User: My target is a CsgD family DNA-binding transcriptional regulator from Streptomycetaceae, possibly just one domain: MNNDGPVLSALDAQVLEGVARGESTVQLASRLYLSRQGIEYRVGQMLRRFDAPNRPALVARAHALGVFAAGQWPPRVLPERVK

My starting nanobody is: QVQLQESGGGLVQAGGSLRLSCAASGRIDSNTFMGWYRQAPGKEREFVATIFGDGVTFYADSVKGRFTISRDNAKNTVYLQMNSLKPEDTAVYYCAAIEFSWGGSGSSFGGVILYWGQGTQVTVSS

This is the structural model for those sequences.
Amino acid sequence: MNNDGPVLSALDAQVLEGVARGESTVQLASRLYLSRQGIEYRVGQMLRRFDAPNRPALVARAHALGVFAAGQWPPRVLPERVK
Amino acid sequence: QVQLQESGGGLVQAGGSLRLSCAASGRIDSNTFMGWYRQAPGKEREFVATIFGDGVTFYADSVKGRFTISRDNAKNTVYLQMNSLKPEDTAVYYCAAIEFSWGGSGSSFGGVILYWGQGTQVTVSS
């Protein structure tokens, strides 16, 4: 993809929205019916992709890169960023 | 709607192997992930293995190195190869399909739709 913003799978968009809402790994795993390791793997991949050292930084960088809809609570990944 | 049919369960001696199959009918897309769960008598259903749409797999610690999940997309079928079986693996094994969606604008979040098979019994004798 040769554009300025990342594009996320539906799963990763849901994980990112949950992290932005303050959900823990346990809460995400329970809600998404995945293992905690699977959630941590997806978060870790996003940390790497967004060049973020931790979850708060991931959220801030995703916002700065135009991944989230502006001025919305709960946080929403923009449709053009989901594949 | 997705319907799931497990097969391949049975009685096996400790140290033996079984291969479970889960055939899915209906629409399976890149946002649908497949997995295996199990429930022993008197216990809660527990995670065993999952395979993501990109092919990445994850396993419960108790089965790592012994079980392998795989997918045949042409047949809409997911497999669980179970090697080095132990009596502790005795359970009803359920196939699950986990569909993730993204919910659009507004206050709603994306959805998760969970489909279960009927289960297949695996019994490992000492």

Where do they meet?

Expert: Binder Phe52 and Phe100 lie against target Leu11 and Leu34, while the CDR3 loop reaches toward target Glu17 and Arg76. Numbering is sequential along each chain, not an antibody scheme. Every structure and binding outcome here is computed, not measured.

User: With binder mutations W102L, F109W and G111Y, does it become less sticky?

Expert: Yes, it is predicted to be less sticky. Binder Trp102 starts out hydrogen-bonded to target Glu17 and the Val77 backbone, which leucine's side chain cannot imitate. The variant has no reliable placement, so its contacts are unknown.

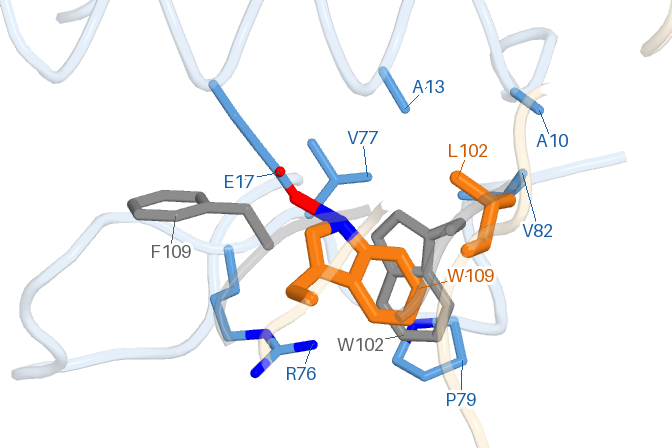
W102L and F109W near target Glu17 and Arg76, with old side chains gray, new ones orange and target residues blue. These views use one predicted model apiece and draw its polar contacts as dashes; the text follows the consensus of the predictions, so the two can differ.

User: Good or bad for binding: F52L, I98A and L114I?

Expert: Bad, by prediction. Binder Phe52 fits against target Leu11, Leu34, Gly38 and Arg42, and binder Ile98 against target Tyr33. Smaller replacements may leave gaps, though their positions are uncertain.

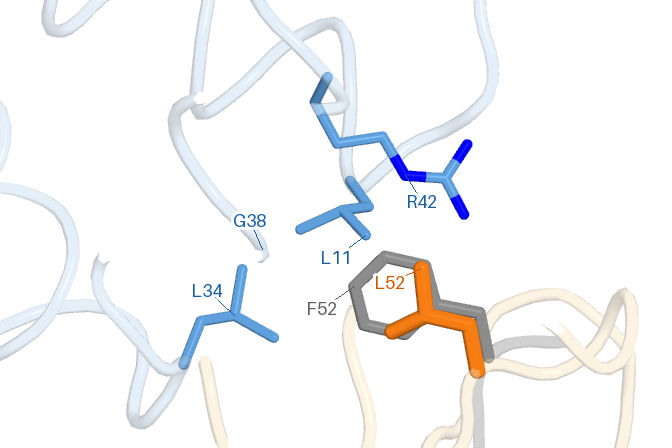
F52L near target Leu11, Leu34 and Arg42.

User: Does the F100S, S105E, F109W variant hold on more tightly?

Expert: Seemingly not; its modelled grip loosens. Binder Phe100 covers target Leu11, Leu32 and Leu34, a greasy patch that small, polar serine probably suits poorly.

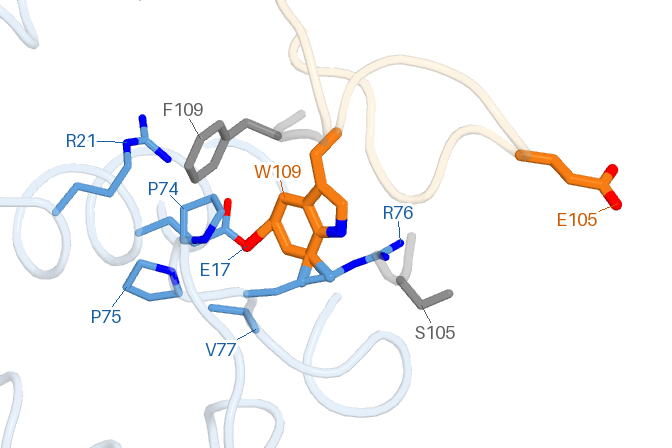
F109W and S105E near target Arg21 and Pro74.

User: Would F100L, W102I and S107L be a step backward?

Expert: Yes, predicted binding worsens. No dependable arrangement emerges, but these hydrophobic replacements may cover less target surface than the original rings.

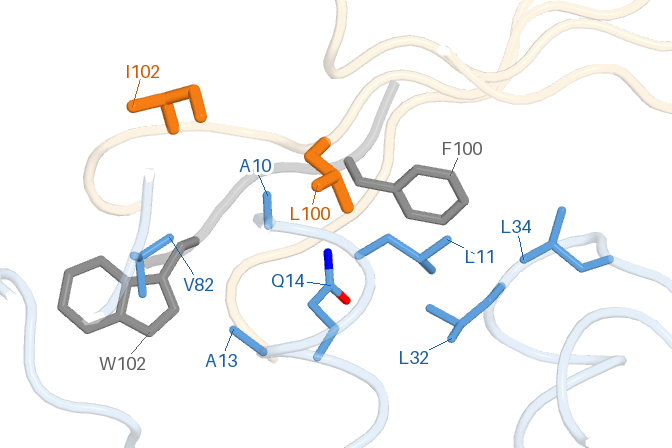
W102I and F100L overlaid on the earlier pose, near target Leu11 and Val82.

User: Do N31V, W102I and F109W make it less sticky?

Expert: Yes, less sticky in the prediction. Binder Asn31 only grazes the target, so disturbing binder Trp102's hydrogen bonds or Phe109's fit against target Arg21 and Pro74 seems a likelier cause.

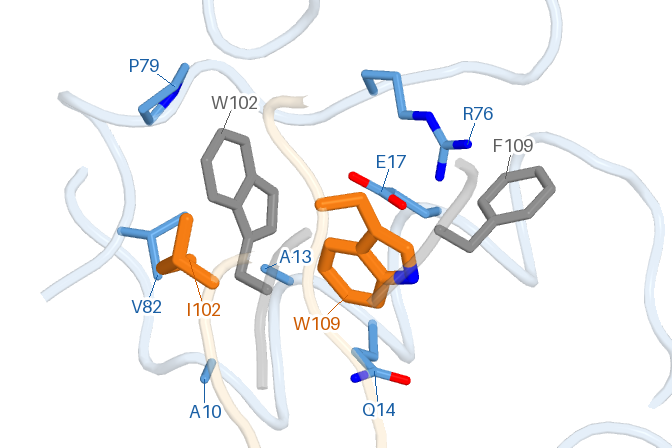
W102I and F109W near target Glu17 and Arg76.

User: Good or bad: F58Y, F100V and G104S?

Expert: Bad for computed binding. Binder Phe58 rests on target Gln37, Gly38 and Tyr41, where an added hydroxyl might fit poorly. Valine may also fall short of the target's leucines.

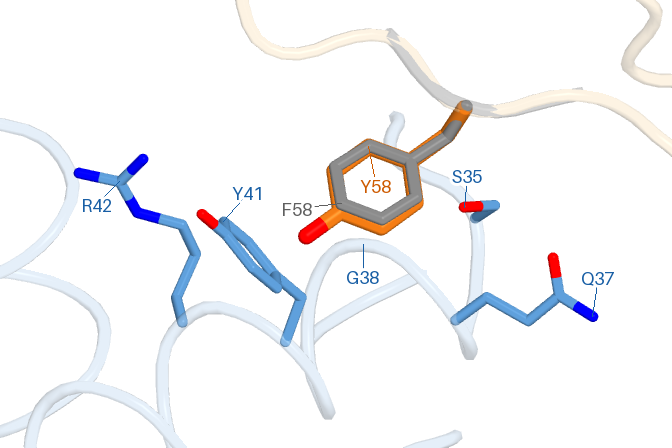
F58Y overlaid on the earlier pose, near target Gln37 and Tyr41.

User: Do F58Y, S101D and W102F tighten its hold?

Expert: Seemingly not; the predicted hold loosens. Binder Ser101 bonds to target Gln14 through its backbone. Aspartate could keep that bond, but might bring negative charge close to target Glu17.

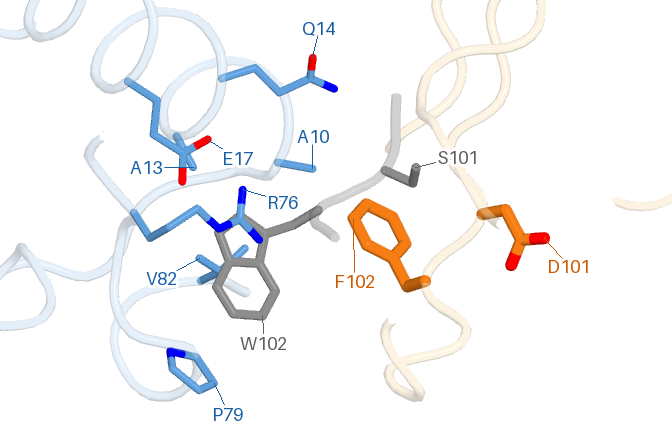
W102F and S101D overlaid on the earlier pose, near target Gln14 and Glu17.

User: Would F52L, W102Y and G104Y set the binder back?

Expert: Yes, modelled binding worsens. Contacting side chains shrink, and bulky tyrosine may distort the loop where binder Gly104's backbone bonds to target Arg76.

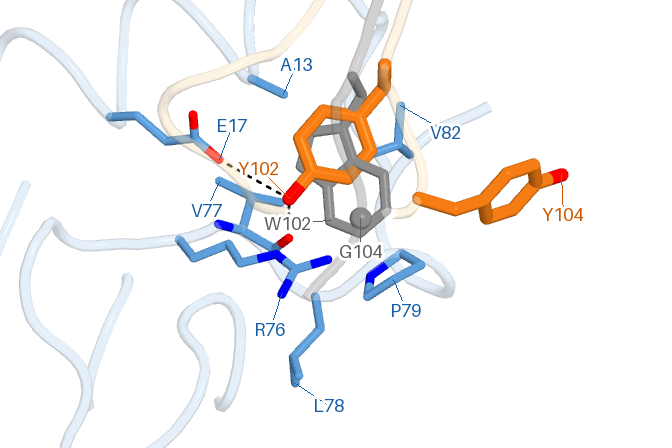
W102Y and G104Y near target Glu17 and Arg76.

User: Is it less sticky with W102N, G103T and L114Y?

Expert: Yes, that is the prediction. Asparagine can hydrogen-bond, but probably cannot match binder Trp102's reach across target Val77, Leu78, Pro79 and Val82. The new geometry is unresolved.

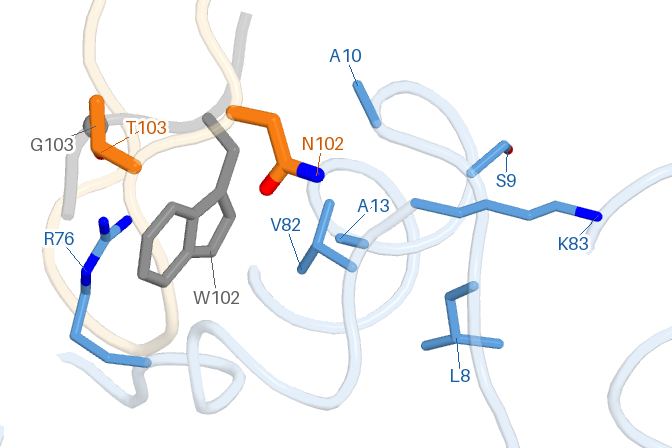
W102N and G103T overlaid on the earlier pose, near target Arg76 and Val82.

User: Good or bad: N31L, W102F and G106S?

Expert: Bad, as modelled. Phenylalanine lacks tryptophan's hydrogen-bonding ring nitrogen, and serine might disturb binder Gly106's backbone bond to target Gln72.

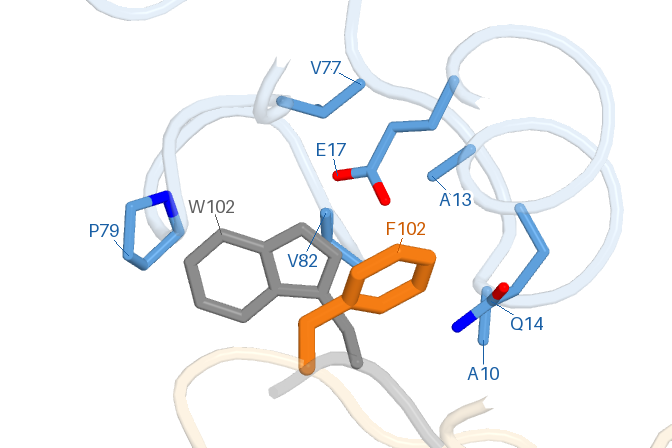
W102F near target Glu17 and Val77.

User: Does the D54W, G106K, L114F variant grip more tightly?

Expert: Seemingly not; a looser grip is expected. Binder Asp54 only brushes target Arg42, but removing an acid and adding lysine may be unfavorable near the target's arginines.

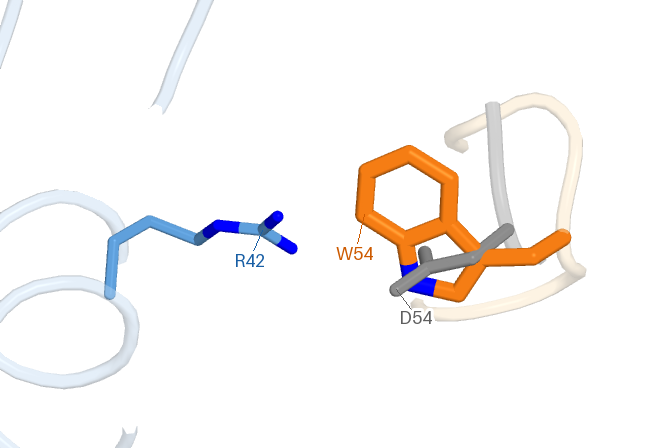
D54W overlaid on the earlier pose, near target Arg42.

User: Would G103D, F109W and G111Y be a step backward?

Expert: Yes, computed binding worsens. Binder Gly111's backbone bonds to target Gln14. Glycine allows bends that other residues resist, so these replacements may reshape the loop.

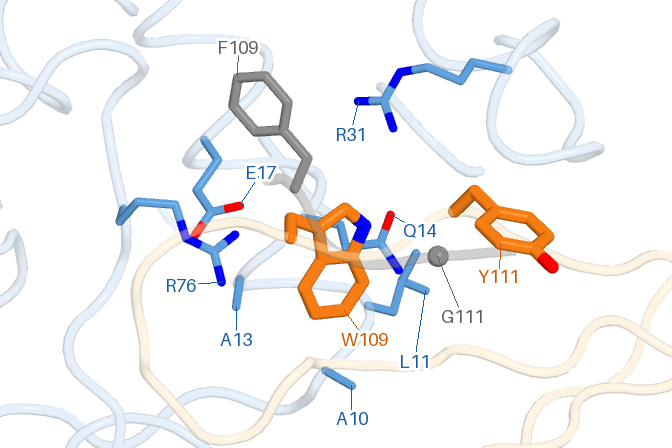
F109W and G111Y overlaid on the earlier pose, near target Gln14 and Arg76.

User: Does it lose stickiness with F58Y, F100V and W102F?

Expert: Yes, predicted stickiness drops. Contacts around target Tyr41, Leu11 and Glu17 are all at stake together, so no single mutation can take the blame.

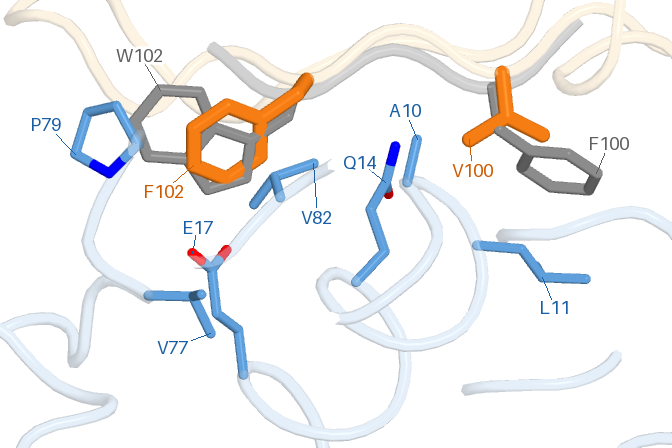
W102F and F100V near target Leu11 and Glu17.

User: Good or bad: I98L, S108T and L114Y?

Expert: Bad, by prediction. Binder Ile98 and Leu114 both lean on target Tyr33, where shape may matter. No variant so far can be placed reliably, so these explanations are inferences from the starting nanobody, which remains the working design.

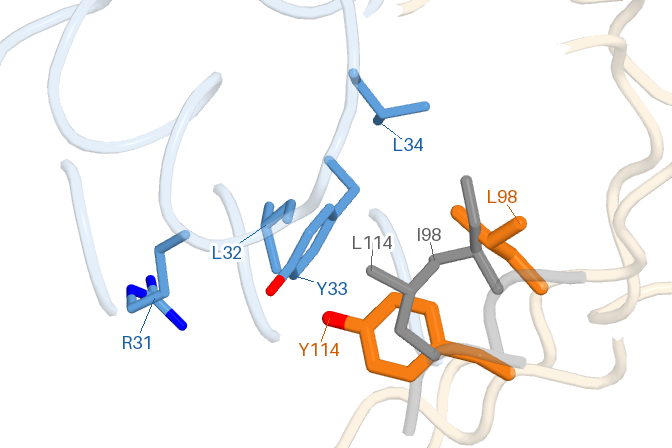
I98L and L114Y near target Tyr33.

User: Do N31S, F58M and S108W give a tighter hold?

Expert: Seemingly not; the computed hold weakens, again without a trustworthy placement. Flexible methionine may replace binder Phe58's flat ring poorly, and tryptophan could upset binder Ser108's backbone bond to target Arg76.

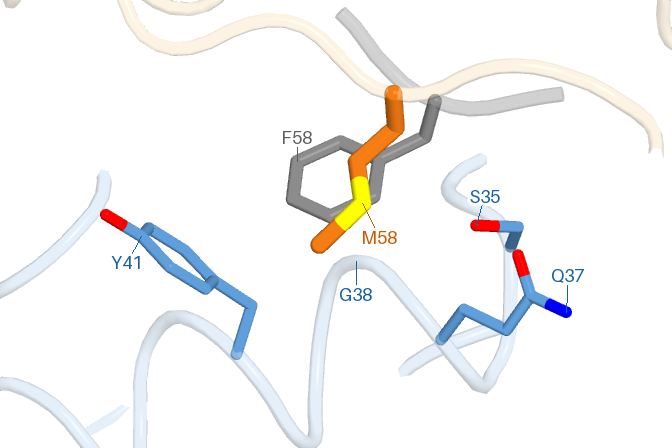
F58M near target Gln37, Gly38 and Tyr41.

User: Would F33V, W102Q and S107F be a step backward?

Expert: No, a large predicted step forward, and this becomes the working design. Binder Val33 touches target Leu34, whereas Phe33 touches target Leu11. Binder Gln102 keeps the hydrogen bonds to target Glu17 and the Val77 backbone, as its long amide side chain allows, and trades tryptophan's packing for contact with target Arg76.

Binder Phe107 has no stable contact, where serine skims target Pro74, and binder Phe100 now also reaches target Ala10. The smaller valine may let the binder settle better onto the hydrophobic patch, but no mutation is tested alone.

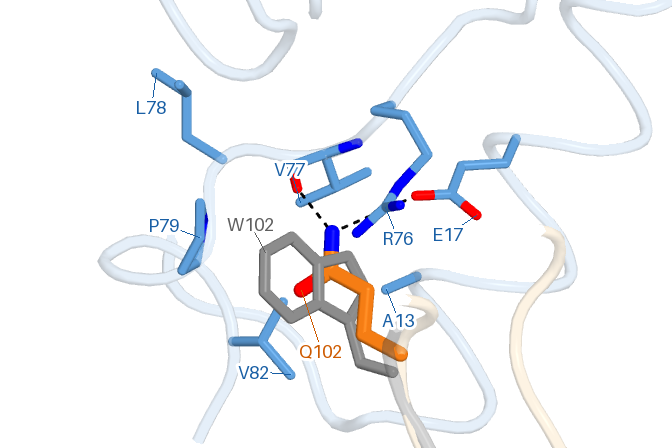
W102Q near target Glu17, Arg76 and Val77.

User: With F58Y, G104Q and G106S, does this working design become less sticky?

Expert: Yes, far less sticky by prediction, so these are dropped. The variant's placement is uncertain. The hydroxyl may disturb packing around target Gly38, or losing the glycines may strain the loop bonded to target Arg76.

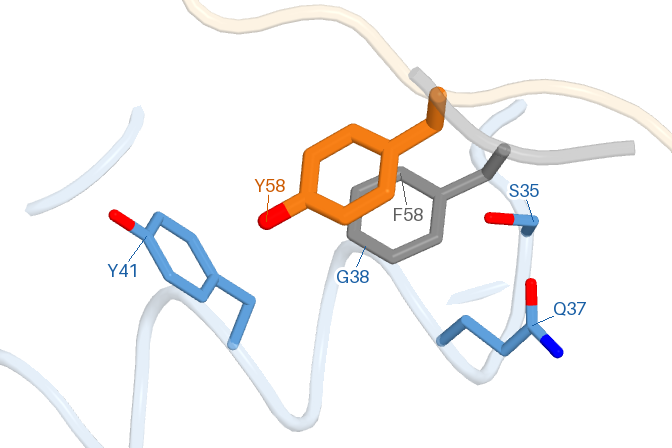
F58Y near target Gln37, Gly38 and Tyr41.

User: Good or bad: S105A, S108F and V112T?

Expert: Bad for predicted binding, so the working design stands. Binder Phe108 loses serine's backbone bond to target Arg76, and binder Ala105 loses a glancing contact there. Binder Thr112 keeps target Tyr33 but swaps packing against Leu32 for a hydrogen bond to Gln14, which binder Phe100 now touches too. Apparently the gains do not repay the losses.

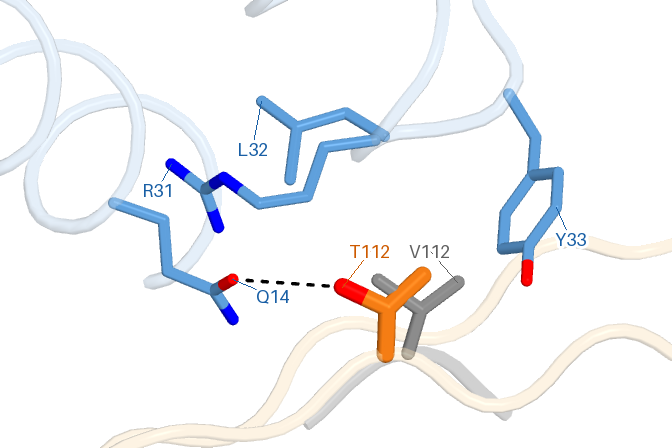
V112T near target Gln14, Leu32 and Tyr33.

User: Does the G53D, Q102W, F109G variant hold on more tightly?

Expert: Seemingly yes; predicted binding improves, and these mutations are kept. Binder Trp102 returns, replacing glutamine's hydrogen bonds with broad packing against target Ala13, Gln14, Glu17, Val77 and Val82. Binder Gly109 gives up target Arg21 and Pro74 and only grazes Arg76. Binder position 53 has no lasting contact before or after.

Binder Gly104 also loses its bond to target Arg76, and binder Val112 its contact with target Leu32. A more flexible loop may seat the tryptophan better, but the contacts do not fully explain the gain.

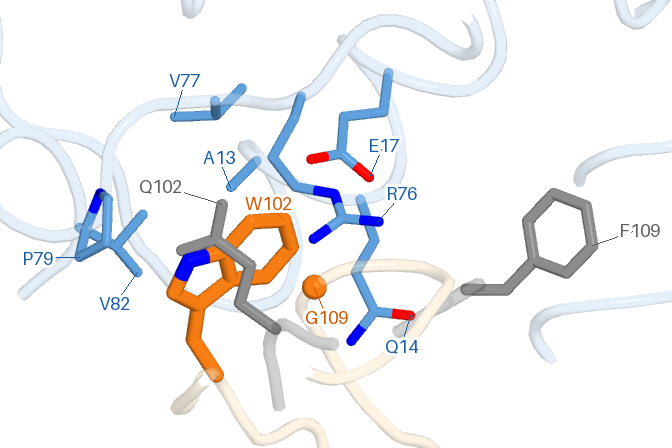
Q102W and F109G near target Gln14, Glu17 and Arg76.

User: Which design comes out best overall?

Expert: The one carrying F33V, G53D, S107F and F109G: QVQLQESGGGLVQAGGSLRLSCAASGRIDSNTVMGWYRQAPGKEREFVATIFDDGVTFYADSVKGRFTISRDNAKNTVYLQMNSLKPEDTAVYYCAAIEFSWGGSGFSGGGVILYWGQGTQVTVSS

Its predicted binding is far better than the start's, with moderate confidence in the modelled interface.

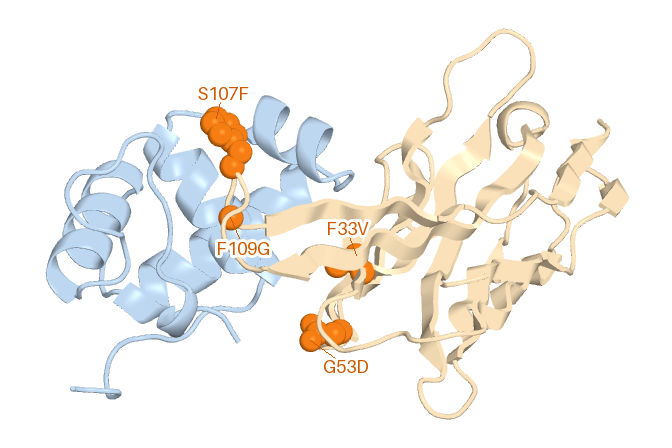
The final complex, with the target pale blue, the binder pale orange and side chains that differ from the start as orange spheres.

User: What does this target want from a binder?

Expert: The predictions favor an aromatic core: binder Phe52 and Phe100 over target Leu11 and Leu34, with the smaller binder Val33 alongside, and binder Phe58 against target Gln37, Gly38 and Tyr41. They also favor aliphatic side chains at binder positions 98, 112 and 114 around target Tyr33.

Hydrogen bonds border this core, from binder Tyr37 to the target Tyr33 backbone, binder Asp54 to target Tyr41, and the binder Ser101 and Gly111 backbones to target Gln14. At binder position 102 the best design uses tryptophan, though glutamine also appears in an improved one.

The predictions lean against shrinking binder Phe52 or Phe100, replacing Phe58, putting tryptophan at 109, or replacing the glycines at 103, 104, 106 and 111. Each of those changes comes bundled with others, so these cautions apply most firmly to the combinations tried.